Student: The target is the E9imm peptide from Micromonosporaceae: MRTLTPELRQRALALMAELVYTPDEEVDDKVEELERITECPHVVDYLFHHTPHLTDEQALEKALAYEHIALPGA

The binder is a nanobody, with this starting sequence: QVQLVESGGGLVQPGGSLRLSCAASGFNLRFFYATWVRQAPGKGPEWIADIDYNGKTNRDDSTKGRFTISRDNAKNTLYLQMTSLKPEDTALYYCTAELPSGRNAGGPTEYRGPGTQVTVSS

Here is the predicted structure of the unmutated complex.
């Protein structure tokens, strides 16, 4: 499970809170940054599409626990 | 400036059609649970249809498929397509938007528009 610096954790949570107020044409940049911070391509899915519903902190923790699948021979 | 503003209401003959719009500003409607609700004079509010933040829709069976909710994310706008209108559909129609609980929003988590009047009469 990855651990963020306090500054990066605060930035990730701020991005999560900002998304719902971000015009649709600007959403992709914030999603990309959130994915970079967490190293998880599913973080926005955890935030909005998870059952049961996750809080922002729970979605962040799930994203930080995400295991990347290595290709064979990598 | 956060708000929901409905339009498209008016006077229509029985059997007619209307498309209501609900334009959101100050927040991204794509990420909200959104509903259409109507309220006739002297009655309580009546849920008509909703659309969730992943695009799944539900509607009240009592309208028998005459009303269809949709959302255009590029225009930040919710729609209600109404067909085969009847006098009993006469009401104030308004939209709501709600964030799931537990979100750390920097502002209000529930929004309601002032509504648009639909009157179905000969």
């Amino acid at each position: 499970m990855r651990t963020l610096t306090p500054e990066l954790r605060q930035r990730a949570l701020a991005l999560m809170a900002e998304l719902v107020y971000t015009p649709d044409e600007e959403v992709d940049d914030k999603v990309e940054e959130l994915e970079r911070i967490t190293e998880c391509p599913h973080v926005v899915d955890y935030l909005f599409h998870h059952t049961p519903h996750l809080t922002d902190e729970q979605a962040l923790e799930k994203a930080l626990a995400y295991e990347h699948i290595a290709l064979p021979g990598a | 400036q956060v708000q929901l503003v409905e339009s498209g209401g008016g006077l229509v003959q029985p059997g007619g059609s209307l498309r209501l719009s609900c334009a959101a500003s100050g927040f991204n409607l794509r990420f909200f649970y959104a509903t259409w609700v109507r309220q006739a004079p002297g009655k309580g509010p009546e849920w008509i249809a909703d659309i969730d933040y992943n695009g799944k829709t539900n509607r009240d069976d009592s309208t028998k498929g005459r009303f269809t909710i949709s959302r255009d994310n590029a225009k930040n706008t919710l729609y209600l397509q109404m067909t085969s209108l009847k006098p009993e559909d006469t009401a104030l129609y308004y939209c709501t938007a709600e964030l799931p609980s537990g979100r750390n929003a920097g502002g209000p988590t529930e929004y309601r528009g002032p509504g648009t009047q639909v009157t179905v009469s000969s």

Where does it sit?

Tutor: On helices and loops that include target residues V20, Y21, D24, F48, H49 and D56. Numbering runs sequentially along each chain, with no antibody scheme. Every structure and outcome here is predicted, and none is measured.

Student: What are F27A and R30W together likely to do to binding?

Tutor: In the binder's CDR1, F27 rests against target Y21, and R30 forms a salt bridge with target D24. The pair is predicted to diminish binding. The variant has no reliable placement on the target, perhaps because aromatic packing and a charge pair go at once. The start remains the working design.

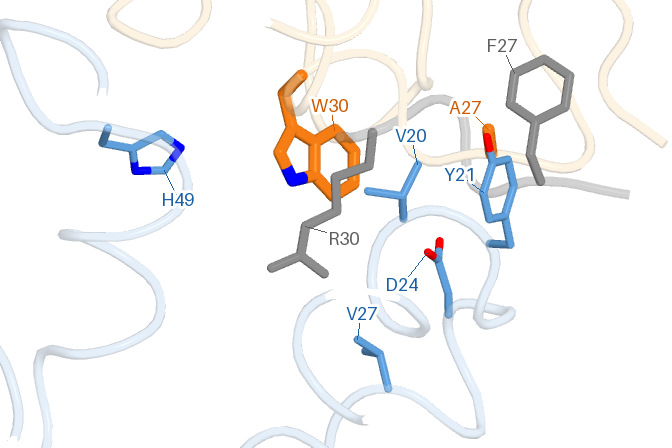
F27A and R30W near target Y21 and D24, with old side chains gray, new ones orange and target residues blue. In every panel, a dashed line is a polar contact in that particular model; only those that persist from model to model count as bonds in the text.

Student: True or false: N104G with P108E would boost affinity.

Tutor: In CDR3, N104 hydrogen-bonds to target E57 and, through its backbone, to D56, while P108 grazes target Y21. False; predicted affinity stays about level. G104 only brushes Y21, E108 finds no lasting partner, and binder R103 loses contacts with target M16, F48 and D56. The contacts don't explain why this costs so little.

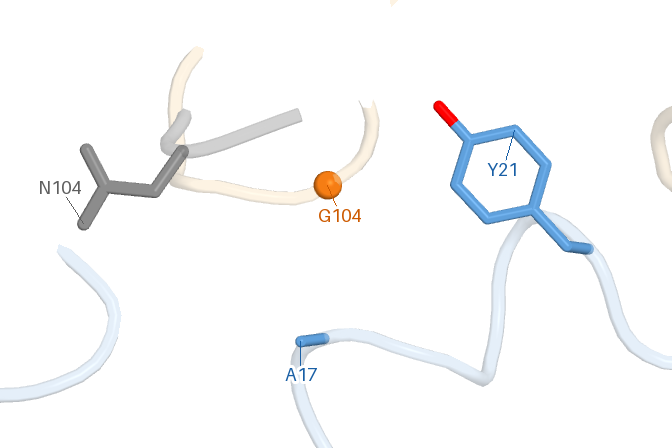
N104G near target A17 and Y21, with the old binder laid onto the new pose.

Student: Is N28T with N104G harmful or helpful to the complex?

Tutor: Binder N28 pairs backbone to backbone with target V20 and hydrogen-bonds to the backbone of T22; N104 has its bonds to target D56 and E57. Harmful, by prediction, and no dependable pose emerges. Since N104G is tolerated alongside P108E, suspicion falls on N28T, though this variant doesn't isolate it.

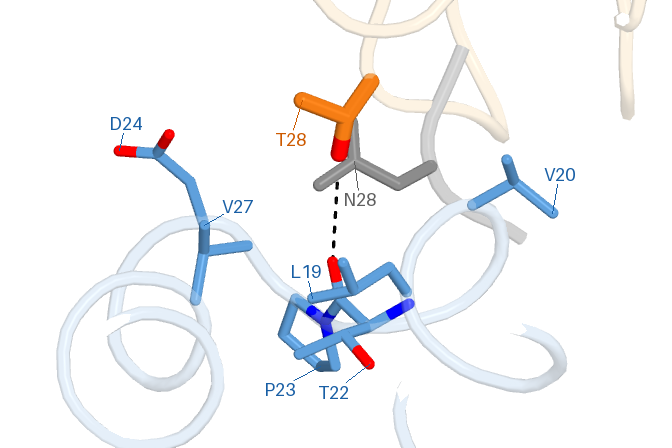
N28T beside target V20, T22 and D24.

Student: Pick the word for binding with Y53I and N54E: stronger or weaker?

Tutor: In CDR2, Y53 lies against target F48, and N54 against target H49. Neither; it is modelled as about equal. The replacements keep those partners, suggesting that isoleucine can supply the hydrophobic contact here. Binder N28 gains a hydrogen bond to target D24, while binder F31 loses touch with target V27.

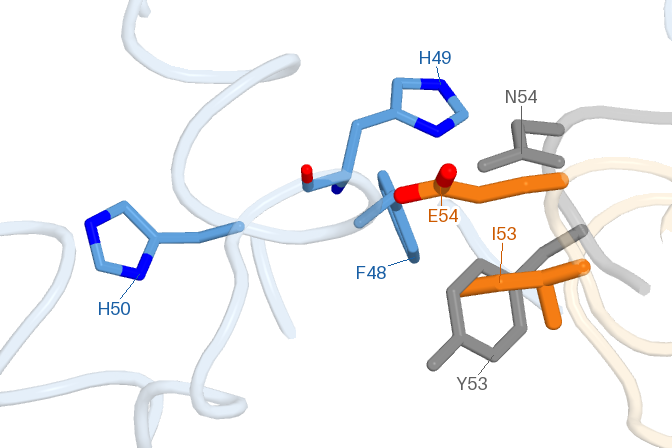
Y53I and N54E beside target F48 and H49.

Student: With N28G alone, is binding tightened or loosened?

Tutor: This replaces the asparagine bonded to the backbone of target V20 and T22. Loosened, by the look of the prediction, with no trustworthy pose. Glycine has no side chain to hydrogen-bond with, and its flexibility may also unsettle the backbone pairing.

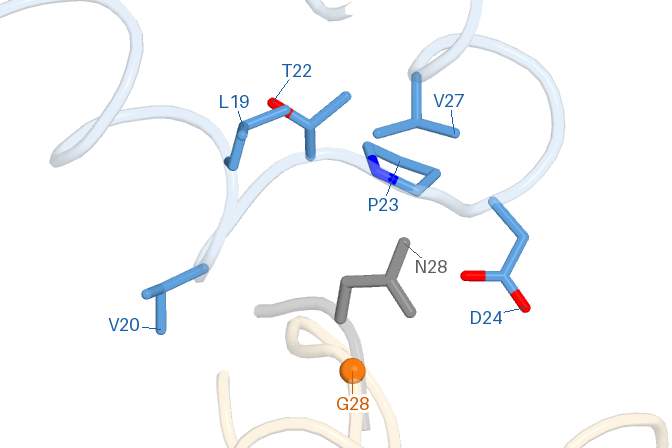
N28G beside target V20 and T22.

Student: What are N104V and G106P likely to do?

Tutor: Binder N104 bonds to target D56 and E57, and G106 skims target Y21. Likely nothing much to predicted binding. V104 has no stable contact and P106 still skims Y21, so the asparagine's bonds seem dispensable in this design.

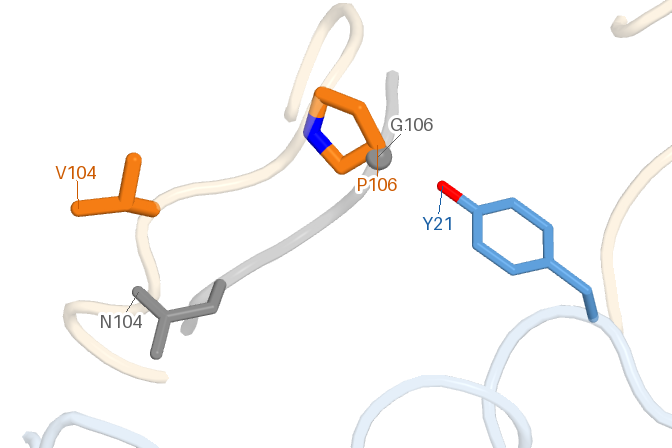
N104V and G106P near target Y21, with the old binder laid onto the new pose.

Student: True or false: F32M with N104R would raise affinity.

Tutor: Binder F32 sits against target V20, and N104 again starts at target D56 and E57. False; computed affinity hardly moves. M32 loses steady contact, while R104 hydrogen-bonds to target Y21. Binder N54 and R103 also stop packing against target H49 and D56, respectively. The new bond may offset the losses.

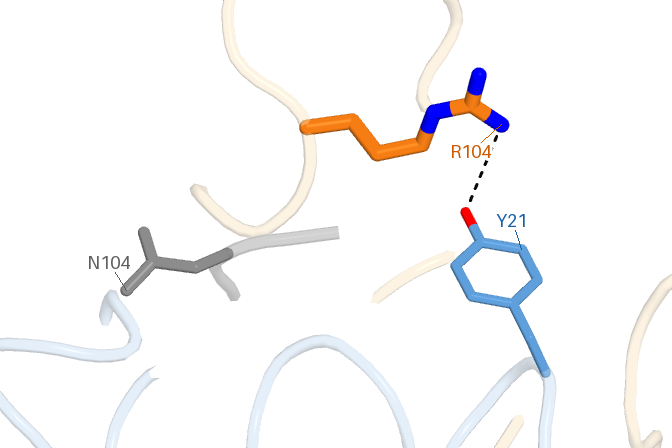
N104R near target Y21, with the old binder laid onto the new pose.

Student: Are G26F and N104K harmful or helpful?

Tutor: Binder G26 just reaches target Y21, and N104 has those same bonds. Neither; the prediction is roughly neutral. F26 still hardly meets Y21, K104 only grazes target A17 and D56, and binder N28 adds a hydrogen bond to target D24. Extra bulk probably offers little without a surface to settle on. The working design is still the start.

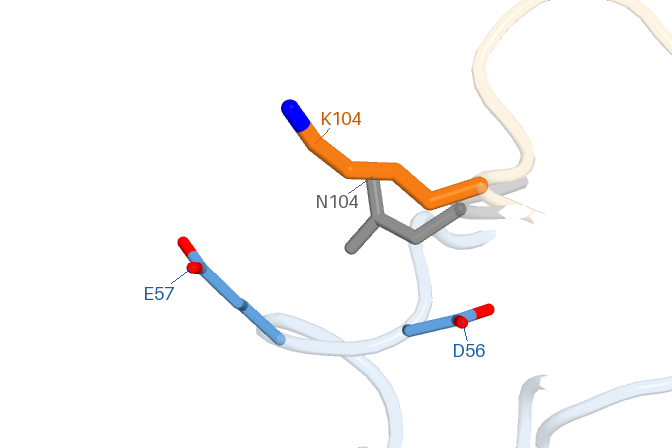
N104K beside target D56 and E57.

Student: Is binding stronger or weaker with A105V?

Tutor: A105, in CDR3, leans on target Y21. Much stronger, as predicted. V105 packs against both V20 and Y21, and its backbone hydrogen-bonds to Y21. Binder L99 also reaches target F48. Valine's branched side chain plausibly covers a hydrophobic patch that alanine's methyl leaves open, helping to seat the loop. This becomes the working design.

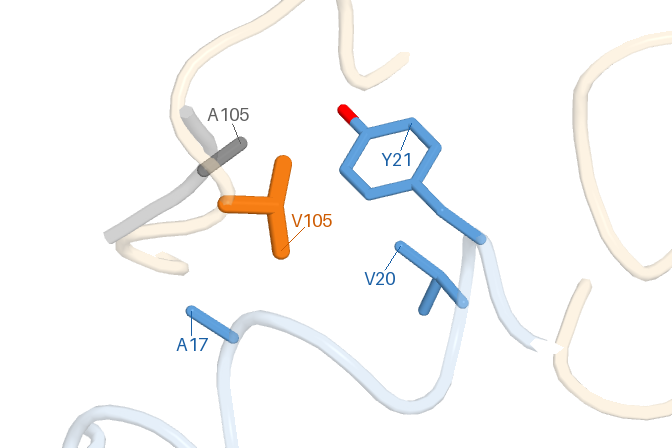
A105V beside target A17, V20 and Y21.

Student: With Y53K and P100W, is binding tightened or loosened?

Tutor: Binder Y53 now lies against target V44 and F48, and P100 against target H53. Greatly loosened, going by the prediction. K53 contacts F48 and H49 and hydrogen-bonds to the F48 backbone, but misses V44. W100 bonds to H53 and spreads over target H53, L54 and T55. Those additions may not repay putting a charge on a hydrophobic patch or giving up proline's rigidity.

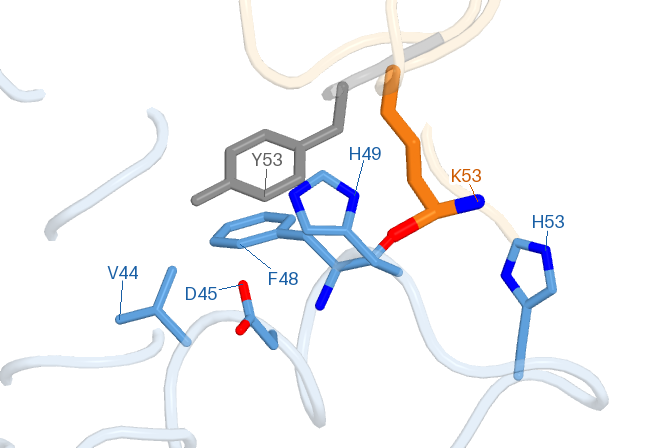
Y53K beside target V44, F48 and H49.

Student: What are Y53H and Y111F likely to do to binding?

Tutor: Binder Y53 covers target V44 and F48, while Y111 has no regular target partner. They are predicted to diminish it sharply. H53 on the binder keeps F48 but loses V44, and F111 stays unengaged. CDR3 contacts shift too: R103 leaves target F48, V105 gains target A17, and a backbone bond to target Y21 passes from V105 to P108. Losing V44 is a possible cause shared with the lysine variant, but neither isolates position 53.

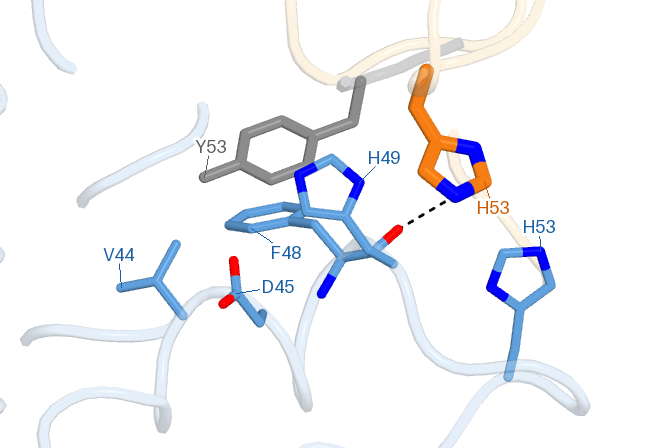
Y53H beside target V44, F48 and H49.

Student: True or false: R30K with G107N would boost affinity.

Tutor: Binder R30 pairs with target D24, and G107 lightly touches target Y21. False; predicted affinity goes down. K30 keeps the salt bridge and packs against D24, while N107 has no persistent contact. Binder L99 and R103 come off target F48, and V105 loses its backbone bond to Y21. With the charge pair intact, the trouble may be a CDR3 shape that prefers glycine, though lysine could contribute.

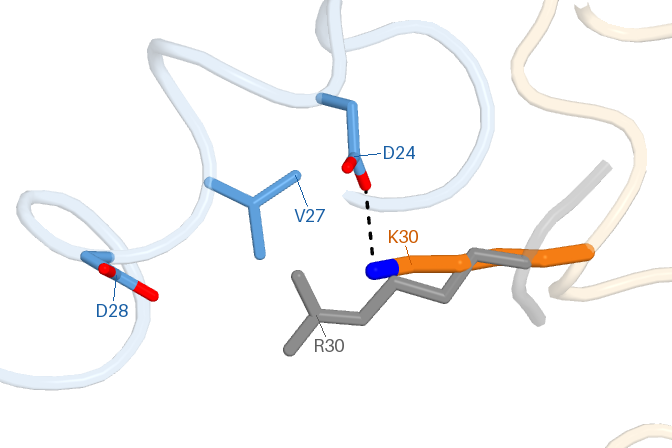
R30K beside target D24, V27 and D28.

Student: Is F27E with N28P harmful or helpful?

Tutor: Binder F27 rests on target Y21, and N28 holds the backbone of target V20 and T22. Very harmful, in the prediction, and the binder can't be placed with confidence. Proline lacks both a backbone NH and asparagine's side-chain amide, while glutamate replaces a ring with a charge. Either could disrupt this edge of the interface.

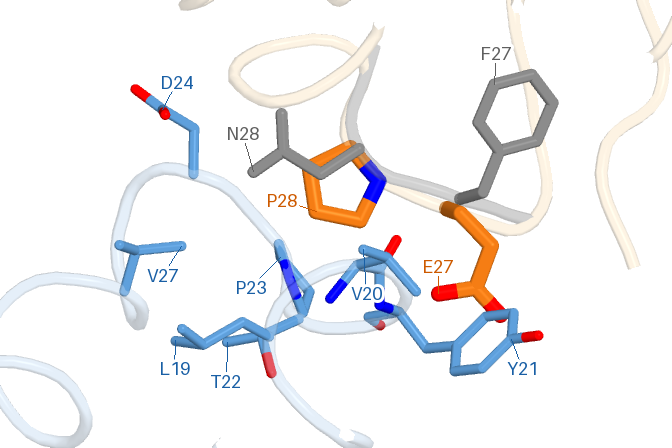
N28P and F27E near target V20, Y21 and T22, with the variant laid onto the earlier design's pose.

Student: And N28T by itself: stronger or weaker?

Tutor: N28 starts with the same bonds to target V20 and T22. Far weaker, as modelled. Yet T28 still bonds to those backbones and even packs against V20, while binder R103 loses its packing on target F48. The contacts don't account for so large a drop. Given the glycine result too, asparagine's particular geometry seems to matter.

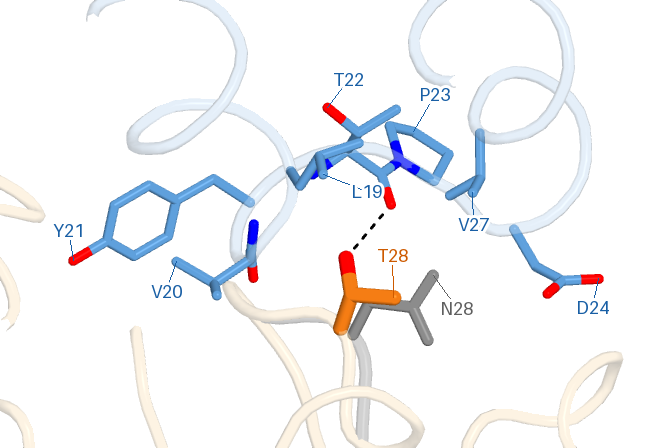
N28T beside target V20, Y21 and T22.

Student: With S101E and G106R, is binding tightened or loosened?

Tutor: Binder S101 only brushes target H53, as G106 does target Y21. Tightened, by the look of the prediction. E101 has no steady partner, but R106 packs against Y21, and the backbones of R106 and G107 hydrogen-bond to it. In exchange, Y21 loses its packing with F27 and its bond to V105, and R103 leaves target F48. Arginine's long side chain suits an aromatic face, making it the likelier contributor, though the changes aren't separated. Both join the working design.

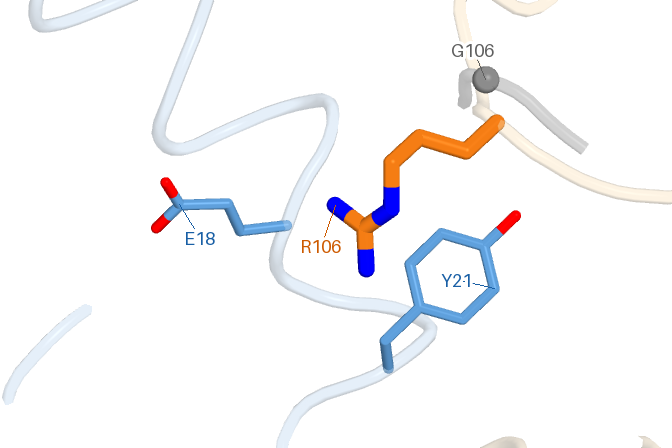
G106R beside target E18 and Y21.

Student: What's N104G alone likely to do now?

Tutor: In this design, binder N104 only grazes target A17 and D56. It is predicted to diminish binding greatly. G104 makes a backbone bond to D56 and binder F27 returns to target Y21, but R106 stops packing on Y21 and L99 leaves target F48. Glycine may loosen the loop arrangement that presents V105 and R106. The starting design has neither, which could explain why it tolerates N104G with P108E.

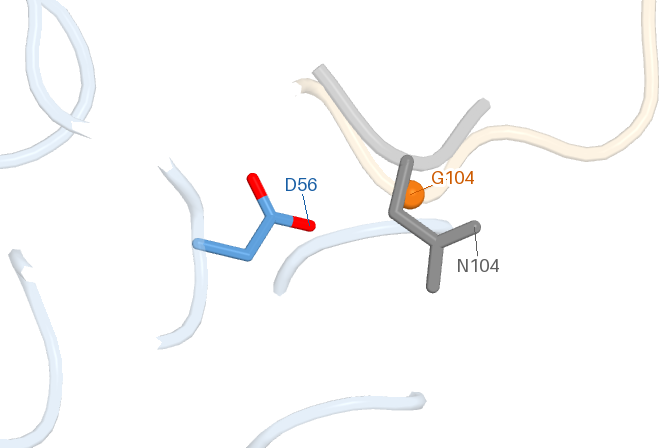
N104G beside target D56.

Student: True or false: G26F with N54G would boost affinity.

Tutor: Binder G26 skims target Y21, and N54 skims target D45 and H49. True, predicted affinity goes up. F26 and G54 make only glancing contact, with Y21 and H49 respectively. The gains lie elsewhere: binder D52 hydrogen-bonds to target H49, P100 packs against target F48, and the E101 backbone bonds to target H53. Glycine may let CDR2 settle closer, but a role for F26 can't be excluded. Both changes are kept.

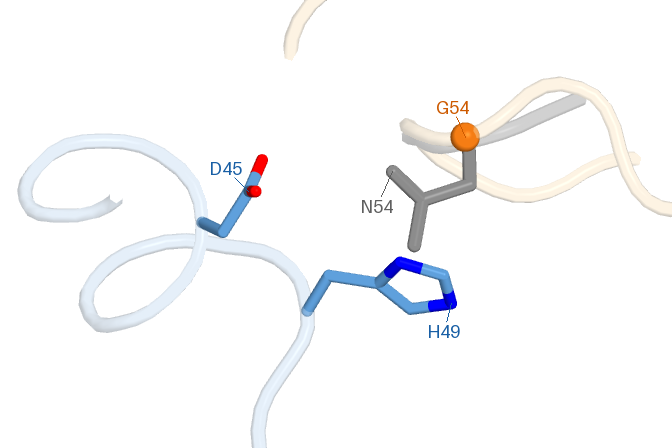
N54G beside target D45 and H49.

Student: Which design comes out best overall?

Tutor: The one carrying G26F, N54G, S101E, A105V and G106R. It is predicted to bind far better than the start, with a confidently modelled interface. Its sequence is: QVQLVESGGGLVQPGGSLRLSCAASFFNLRFFYATWVRQAPGKGPEWIADIDYGGKTNRDDSTKGRFTISRDNAKNTLYLQMTSLKPEDTALYYCTAELPEGRNVRGPTEYRGPGTQVTVSS

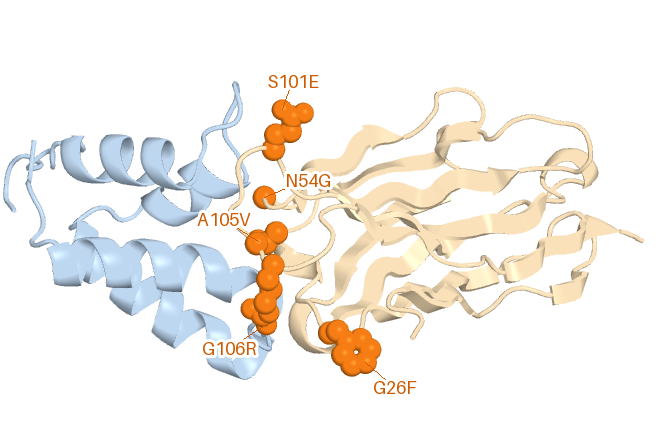
The final complex, with the target pale blue, the binder pale orange and side chains that differ from the start as orange spheres.

Student: So what does this target want from a binder?

Tutor: The predictions favor hydrophobic cover for target V20, Y21 and F48, bordered by hydrogen bonds and salt bridges. The clearest gain is valine at binder position 105, against Y21. Beside it, R106 lies on the same ring and G107 offers a backbone bond. Binder F31, F32 and L99 cover V20, while F31, Y53, L99 and P100 gather around F48.

At the edges, they favor asparagine at binder position 28 for the backbone of target V20 and T22, and positive side chains facing the acids: binder R30 for target D24 and D28, and R103 for target D56. Binder D52 reaches target H49 in the design with glycine at 54.

They argue against glycine, threonine or proline at 28, and against glycine at 104 once V105 and R106 are present. Less certainly, since those changes come in pairs, they favor keeping 53 hydrophobic over lysine or histidine, and keeping P100 and G107. Even a residue that hardly meets the target may help hold its neighbors in place.